# Fitting a minibinder to a helical surface of CheR

A leucine on a helix of the chemotaxis protein methyltransferase CheR lies at the centre of a hydrophobic patch edged with acidic side chains. This patch is the target of an 88-residue helical minibinder.

Target sequence: MSETTPLRVLLVDDNDLAAELLAEFVGIVGHQVHVAGTATEGLALATEHAPQVAIVDIILPDMDGYQLAKRLRAQFGANLLILALSGLPRNADHADDAVFDGWLEKPVDLAALESRLQQAAAERAS

Starting binder: DIRRIFKKFYKAFKEAGKPEGLNGFFMILLLKFKELKGEEKLDSEAFKEYRENKPESFKAFEEIVEENKELEELFEEIHDYIKEKFLN

The two are predicted to dock like this:
Amino acid sequence: MSETTPLRVLLVDDNDLAAELLAEFVGIVGHQVHVAGTATEGLALATEHAPQVAIVDIILPDMDGYQLAKRLRAQFGANLLILALSGLPRNADHADDAVFDGWLEKPVDLAALESRLQQAAAERAS
Amino acid sequence: DIRRIFKKFYKAFKEAGKPEGLNGFFMILLLKFKELKGEEKLDSEAFKEYRENKPESFKAFEEIVEENKELEELFEEIHDYIKEKFLN
Repeated sequence: MSETTPLRVLLVDDNDLAAELLAEFVGIVGHQVHVAGTATEGLALATEHAPQVAIVDIILPDMDGYQLAKRLRAQFGANLLILALSGLPRNADHADDAVFDGWLEKPVDLAALESRLQQAAAERAS
Repeated sequence: DIRRIFKKFYKAFKEAGKPEGLNGFFMILLLKFKELKGEEKLDSEAFKEYRENKPESFKAFEEIVEENKELEELFEEIHDYIKEKFLN
């Protein structure tokens, strides 16, 4: 059983139950998670907690998830891993697609998410 | 709390060599909640597509949970928690 360095994870998703279930999963696999239901709340939590990973829903009530990701990238630079959460396949033609380091298509493959977070934790420990 | 219940499901699916069962568990909880709200049924187009593309997730859930009394009871416990927290 390998030990994992805990990551600070921000989850921005306005679906109450889905967000809670995903947050519980992230916690079970060894990471600290803060959940926001809006992009505005997400930005405030990011400032307060300085996340190392942000999981950002593309569709949010107050702004487009691409816009949120751009603001997070501007604030945290390359130190923040930004993963999109979407019911649609990744659109490489979108002008802001490159802001995302990865794409989690709904329904999220939990094993893939666990592995991606473990990879991110390992990269930071080295 | 629900963290303990999730952890038992996580462990059960991992020990059986069927980690995809946790996705089945997640999807079934989401579907049951939407059904309770009257928003969608288990036969919605999106969930039919997921079943067709990831049938092993639901199969793993059924095989491990329905034959394990403790997990069946824990599933009802977390389902009741979700009803109380998100419908009340």

The central leucine is the target's Leu21. Around it lie the nonpolar Leu17, Phe25, Ile28 and Leu110, with Asp16, Glu20, Glu24, Glu114 and a loop containing Pro107 at the margins. All structures and outcomes here come from computation, and none is measured experimentally. Every mutation is in the binder, and each design is built on the running best, which changes only where stated.

## L30K

Leu30, on binder helix 2, rests against the target's Leu17, Ala18 and Leu21. Is L30K an upgrade over the starting design?

No, it is a predicted downgrade. Lysine still reaches Ala18 and Leu21 but leaves Leu17. In this setting, a charged side chain may be a poorer cover for the nonpolar surface.

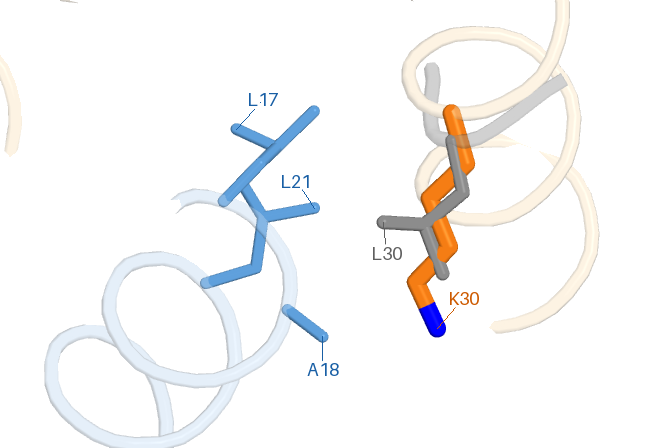
L30K is shown with the old side chain in gray, the new one in orange, and target Leu17, Ala18 and Leu21 in blue. Dashes in these pictures mark polar contacts in a single prediction; the description keeps to bonds found in a majority of the models.

## F6W/F26W

Phe6 on helix 1 touches the target's Leu21, Glu24 and Ile28, while Phe26 on helix 2 touches its Leu21, Leu22, Phe25 and Leu110. Does F6W/F26W strengthen the binder's hold?

No, modelled binding gets weaker. Both tryptophans find contacts, and Trp26 hydrogen-bonds to the target's Val108 backbone. However, binder Asn23 loses its own bond there, and binder Leu22 leaves Phe25 and Leu110. The larger rings may displace their neighbours, though neither can be blamed alone.

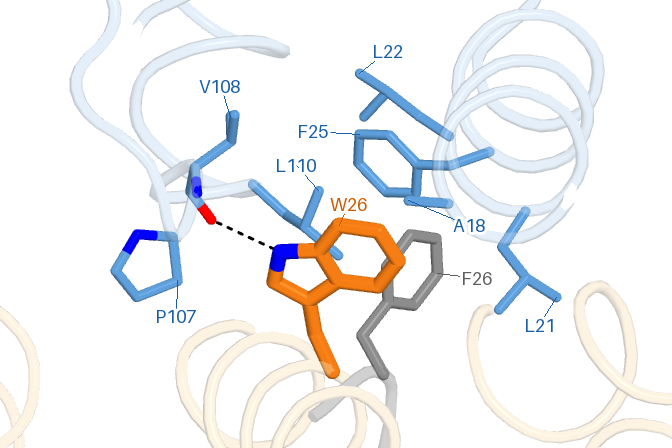
F26W is shown among target residues including Leu21, Phe25, Val108 and Leu110.

## L29K

Leu29 on helix 2 leans on the target's Leu21. True or false: the L29K variant and the running best bind about equally?

False; the variant is predicted to bind worse. Lysine only grazes the target's Leu17 and Leu21, suggesting that useful hydrophobic packing is lost.

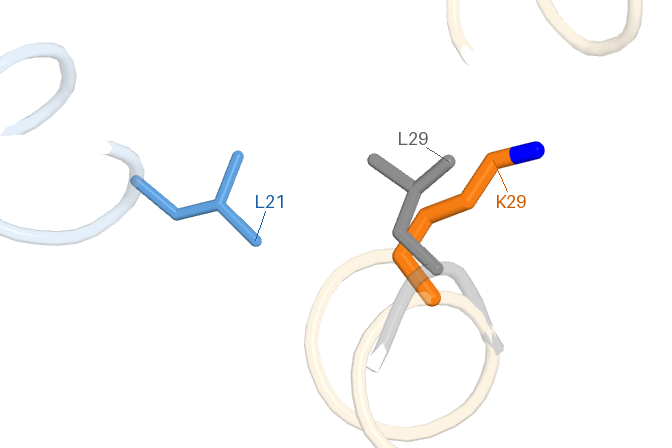
L29K is shown beside target Leu21.

## Y10M

Tyr10 on helix 1 lies against the target's Phe25, Ile28, Val29 and Glu114, and hydrogen-bonds to that glutamate. Is Y10M worth making?

Probably not; binding is predicted to fall. Methionine retains only Phe25 and Ile28, and the salt bridge from binder Lys14 to Glu114 disappears amid other shifts. Tyrosine likely suits this boundary because it offers both a ring for packing and a hydroxyl for the acid.

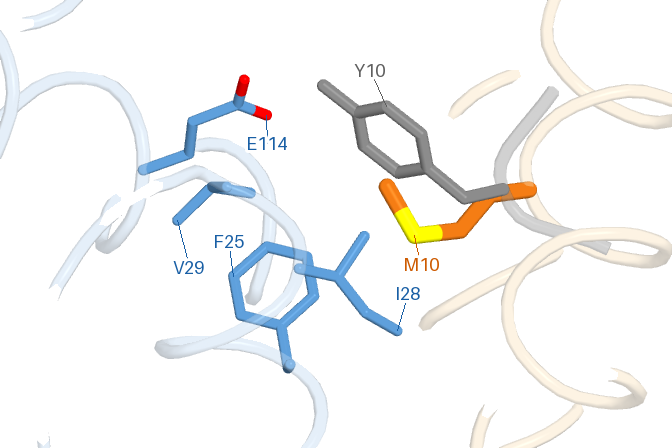
Y10M is shown with target Phe25, Ile28, Val29 and Glu114.

## F6E/F26Y

Binder Phe6 and Phe26 both meet the target's Leu21, and extend to its Ile28 and Leu110 respectively. What is the net effect of F6E/F26Y?

It is a large net loss in predicted binding. The variant has no reliable modelled placement, so its contacts are unknown. Burying glutamate near the target's Glu24 is plausibly costly, but its effect cannot be separated from the tyrosine's.

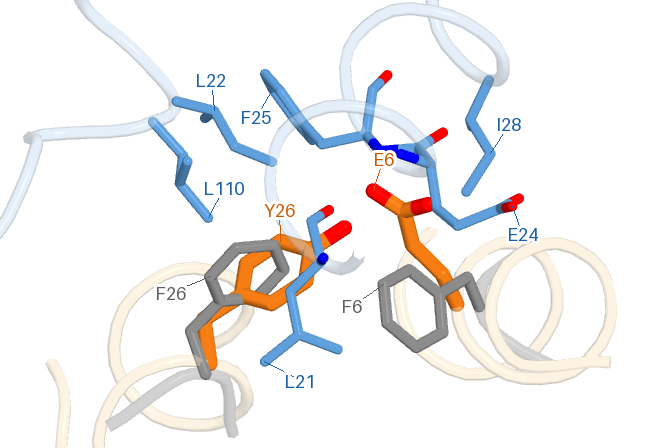
F6E/F26Y is laid onto the earlier design's pose, with target Leu21, Leu22, Glu24, Phe25, Ile28 and Leu110.

## F6Y

F6Y adds a hydroxyl to the ring that meets the target's Leu21, Glu24 and Ile28. Is it an upgrade over the running best?

No, it is computed to be a downgrade. Tyrosine keeps those partners and adds Phe25, while binder Asn23 trades its hydrogen bond to the target's Val108 backbone for one to Asp109. That shift, or the cost of burying a hydroxyl, may outweigh the added packing.

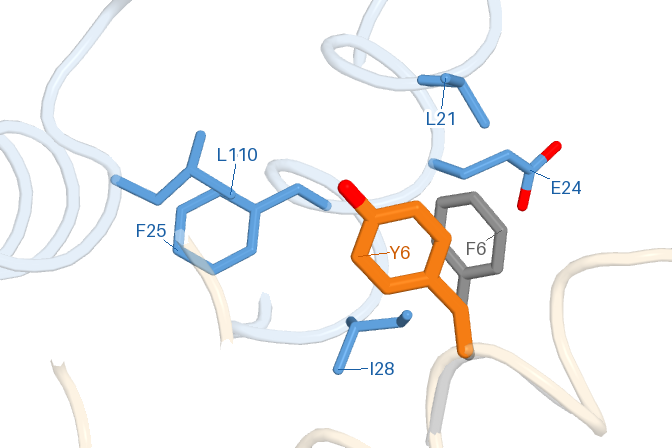
F6Y is shown with target Leu21, Glu24, Phe25, Ile28 and Leu110.

## L22M/F86Y

Binder Leu22 on helix 2 contacts the target's Phe25 and Leu110, and Phe86 on helix 5 contacts its Asp16, Leu17 and Glu20. Does L22M/F86Y strengthen the hold?

Yes, predicted binding strengthens, and both mutations are carried forward. Met22 only brushes the leucine's former partners, whereas Tyr86 keeps the ring's contacts and hydrogen-bonds to Glu20. Binder Lys7 and Tyr81 also gain packing against the target's Ile28 and Glu20 respectively. The new bond is a plausible contributor, but neither mutation is tested alone.

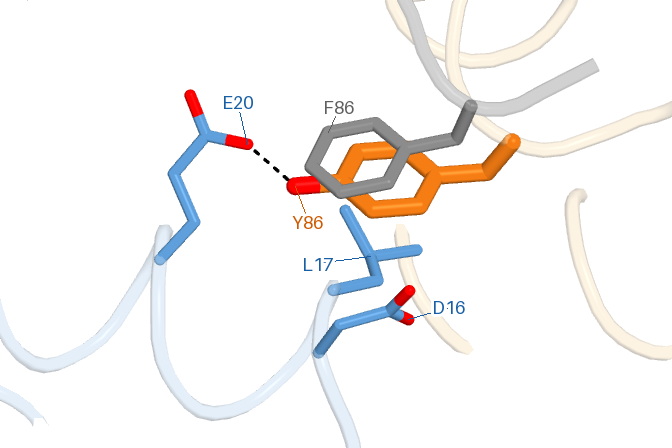
F86Y is shown with target Asp16, Leu17 and Glu20.

## F26L

Binder Phe26 sits among the target's Leu21, Leu22, Phe25 and Leu110. Is it true that F26L leaves binding about equal?

No; the variant is predicted to bind better and becomes the running best. Leucine touches just Leu21 and Leu110, while binder Phe6 now reaches Phe25. A smaller side chain may let the surrounding interface settle more comfortably.

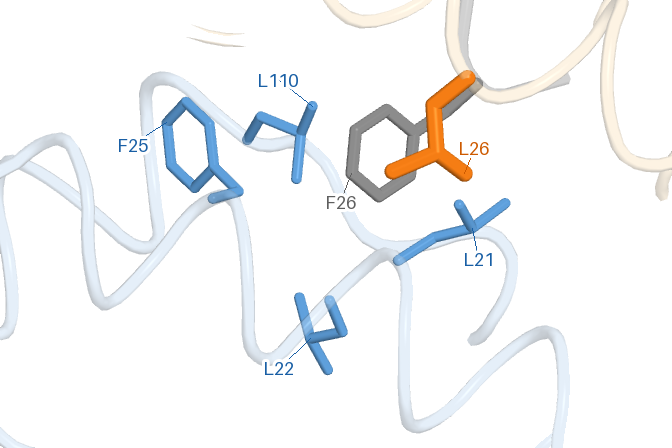
F26L is shown with target Leu21, Leu22, Phe25 and Leu110.

## F6V

Binder Phe6 now spans the target's Leu21, Glu24, Phe25 and Ile28. Is F6V worthwhile?

Probably not, as binding is expected to drop. Valine retains only Ile28, and appears too short to bridge the patch as the ring does.

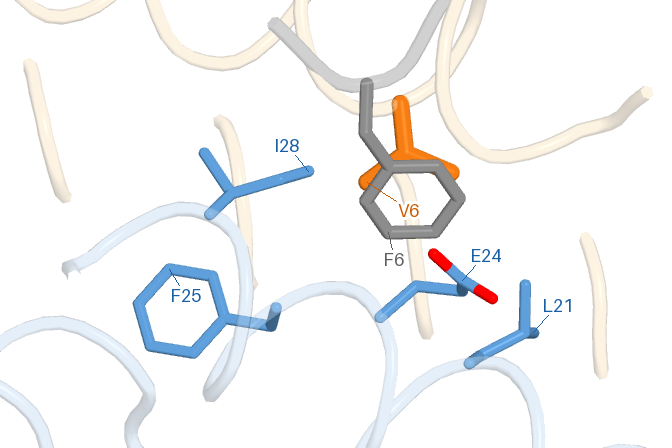
F6V is shown with target Leu21, Glu24, Phe25 and Ile28.

## L26F/F33L

On helix 2, Leu26 meets the target's Leu21 and Leu110, and Phe33 meets its Leu17. What is the net effect of L26F/F33L?

A net loss in binding is predicted. Phe26 regains the target's Leu22, and Leu33 still touches Leu17. Elsewhere, binder Phe6 leaves target Phe25, and Asn23 loses its bond to the target's Val108 backbone. This fits a preference for leucine at 26, although F33L may contribute.

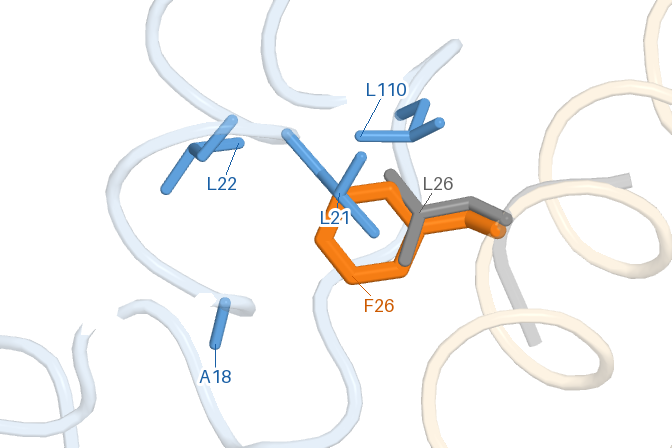
L26F is shown with target Ala18, Leu21, Leu22 and Leu110.

## L30K on the L22M/F26L/F86Y design

Binder Leu30 still covers the target's Leu17, Ala18 and Leu21. Is L30K an upgrade in this background?

No, it is a predicted sideways move, and leucine stays. Lysine touches only Leu21, yet the earlier penalty is absent. The contacts do not explain the difference; the mutation's cost seems to depend on the rest of the binder.

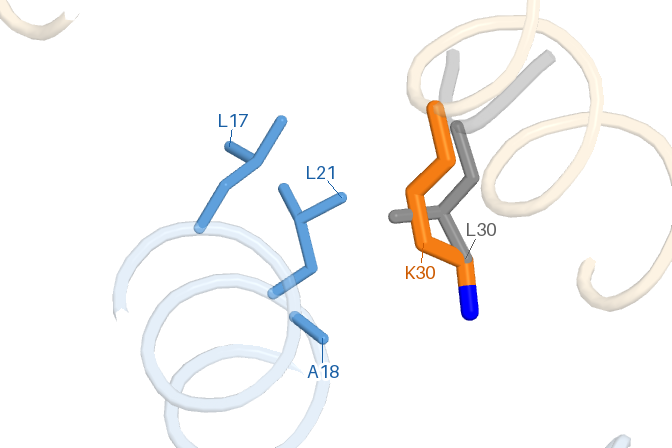
L30K is shown with target Leu17, Ala18 and Leu21.

## F47Y

Phe47 on helix 3 makes no consistent contact with the target. Does F47Y tighten the binder's hold?

No, computed binding stays roughly where it was, and the mutation is dropped. Tyrosine finds no lasting partner on the target either, which probably explains the neutral result.

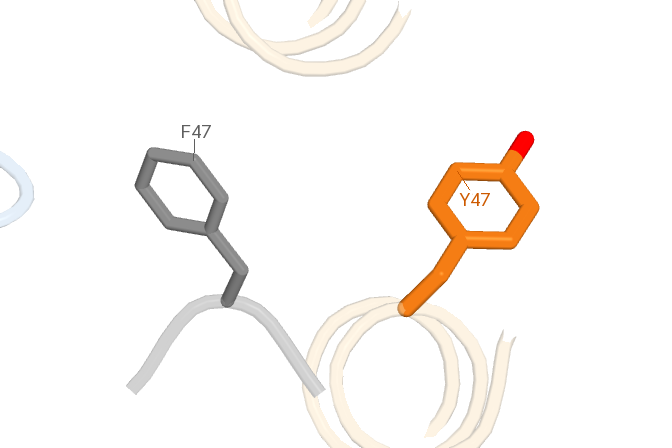
F47Y is shown with the old binder laid onto the new pose and no target residue near enough to draw.

## K54Y

Lys54 lies in a binder loop, without a stable target contact. True or false: the K54Y variant binds about as well as the running best?

False; it is predicted to bind better, and K54Y is kept. Tyrosine settles against the target's Pro107. Aromatic rings pair well with proline, so the gain probably comes from extending the interface along this target loop.

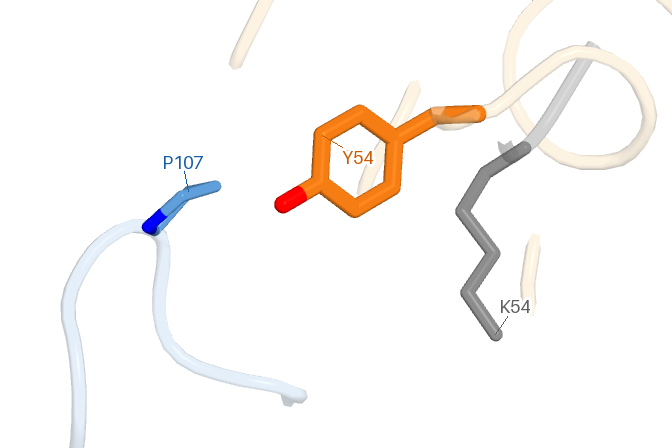
K54Y is shown beside target Pro107.

## I82W

Ile82 on helix 5 rests on the target's Leu17. Is I82W worth making?

Probably not; predicted binding falls sharply. Tryptophan contacts Leu21 instead. Despite some gains elsewhere, binder Tyr81 loses its hydrogen bond to the target's Glu20, Ile2 leaves that glutamate, and Phe6 leaves target Phe25. The bulky ring may push its neighbours out of position.

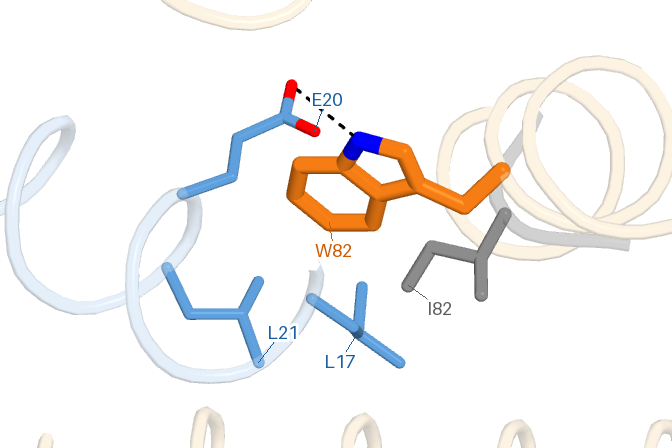
I82W is shown with target Leu17, Glu20 and Leu21.

## Y86K

Binder Tyr86 lies against the target's Asp16, Leu17 and Glu20, with a hydrogen bond to the last. What is the net effect of Y86K?

The computed result is a large loss in binding. Lysine forms salt bridges with both acids, but neither it nor binder Tyr81 packs against Glu20. Exposed charge pairs compete with water and apparently cannot replace the aromatic ring here.

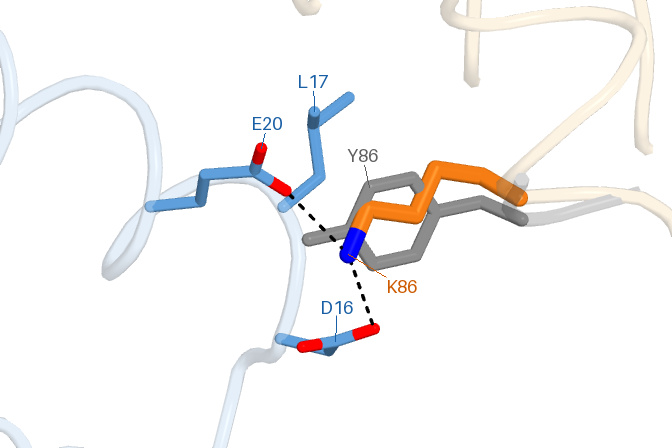
Y86K is shown with target Asp16, Leu17 and Glu20.

## G24A/L26F

On helix 2, Gly24 has no persistent target contact, while Leu26 touches the target's Leu21 and Leu110. Is G24A/L26F an upgrade?

No, the prediction is a downgrade. Ala24 gains no steady partner. Phe26 reaches the target's Phe25 as binder Phe6 loses it, and Asn23 gives up its bond to target Val108. Crowding at 26 is again plausible, though an alanine effect cannot be excluded.

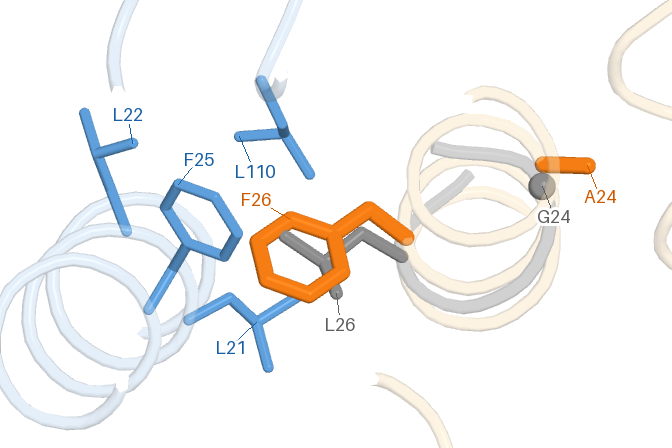
G24A/L26F is shown with target Leu21, Leu22, Phe25 and Leu110.

## L26F/F33L on the design carrying K54Y

Binder Leu26 still contacts the target's Leu21 and Leu110, and Phe33 its Leu17. Does L26F/F33L strengthen binding with Tyr54 present?

No, modelled binding becomes far weaker. Phe26 adds the target's Leu22, and Leu33 keeps Leu17. The direction matches this pair's earlier result, but the contacts do not account for the size of the drop.

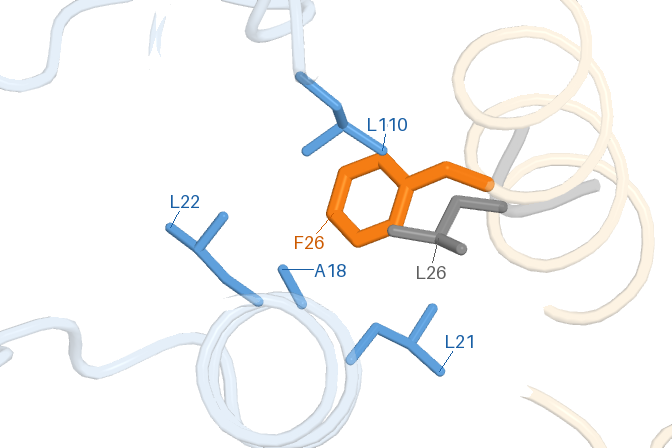
L26F is shown beside target Ala18, Leu21, Leu22 and Leu110.

## L26Y

L26Y replaces the leucine that rests on the target's Leu21 and Leu110. Is it true that the variant and the running best bind about equally?

No; the variant is predicted to bind worse. Tyrosine keeps both partners, but binder Asn23 shifts toward the target's Asp109, losing its Val108 backbone bond and its packing on Leu110. This single mutation supports the inference that an aromatic ring fits less well here than leucine.

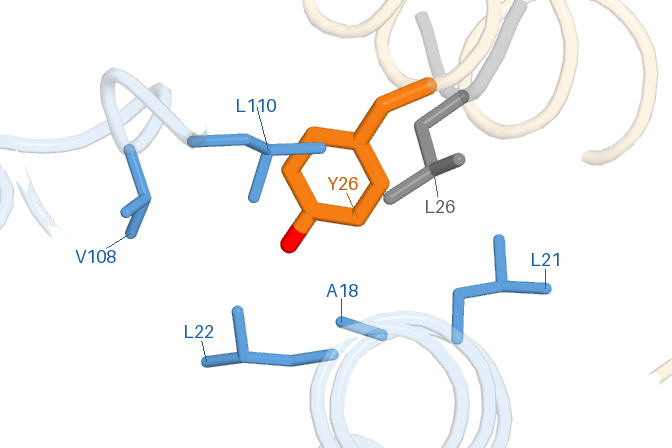
L26Y is shown with target Ala18, Leu21, Leu22, Val108 and Leu110.

## What the target wants from a binder

The overall best design carries L22M/F26L/K54Y/F86Y. It is predicted to bind far better than the start, and its interface is modelled with confidence.

Final binder: DIRRIFKKFYKAFKEAGKPEGMNGFLMILLLKFKELKGEEKLDSEAFKEYRENYPESFKAFEEIVEENKELEELFEEIHDYIKEKYLN

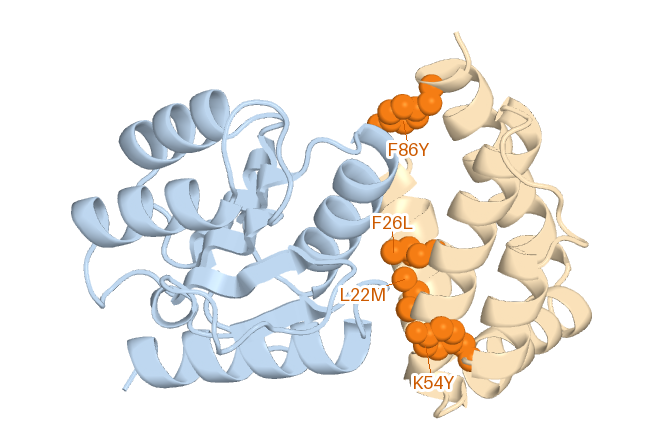
The whole final complex is shown with the target in pale blue, the binder in pale orange, and the side chains of L22M/F26L/K54Y/F86Y as orange spheres.

The predictions favor a closely fitted nonpolar centre, with binder Phe6, Leu26 and Leu29 around the target's Leu21, and binder Phe33 and Ile82 on its Leu17. Leu30 covers both target leucines, although lysine is tolerated there in one background.

At the rim they favor tyrosines: Tyr10 and Tyr86 combine packing with hydrogen bonds to the target's Glu114 and Glu20 respectively, and Tyr54 rests on its Pro107. Binder Asn23 bonds to the target backbone at Val108 and Leu110. It is never mutated, but many designs with weaker predicted binding lose the Val108 bond.

The predictions argue against aromatic rings at 26, tryptophan at 82, valine or tyrosine at 6, methionine at 10, and lysine at 29 or 86, even where it can form salt bridges.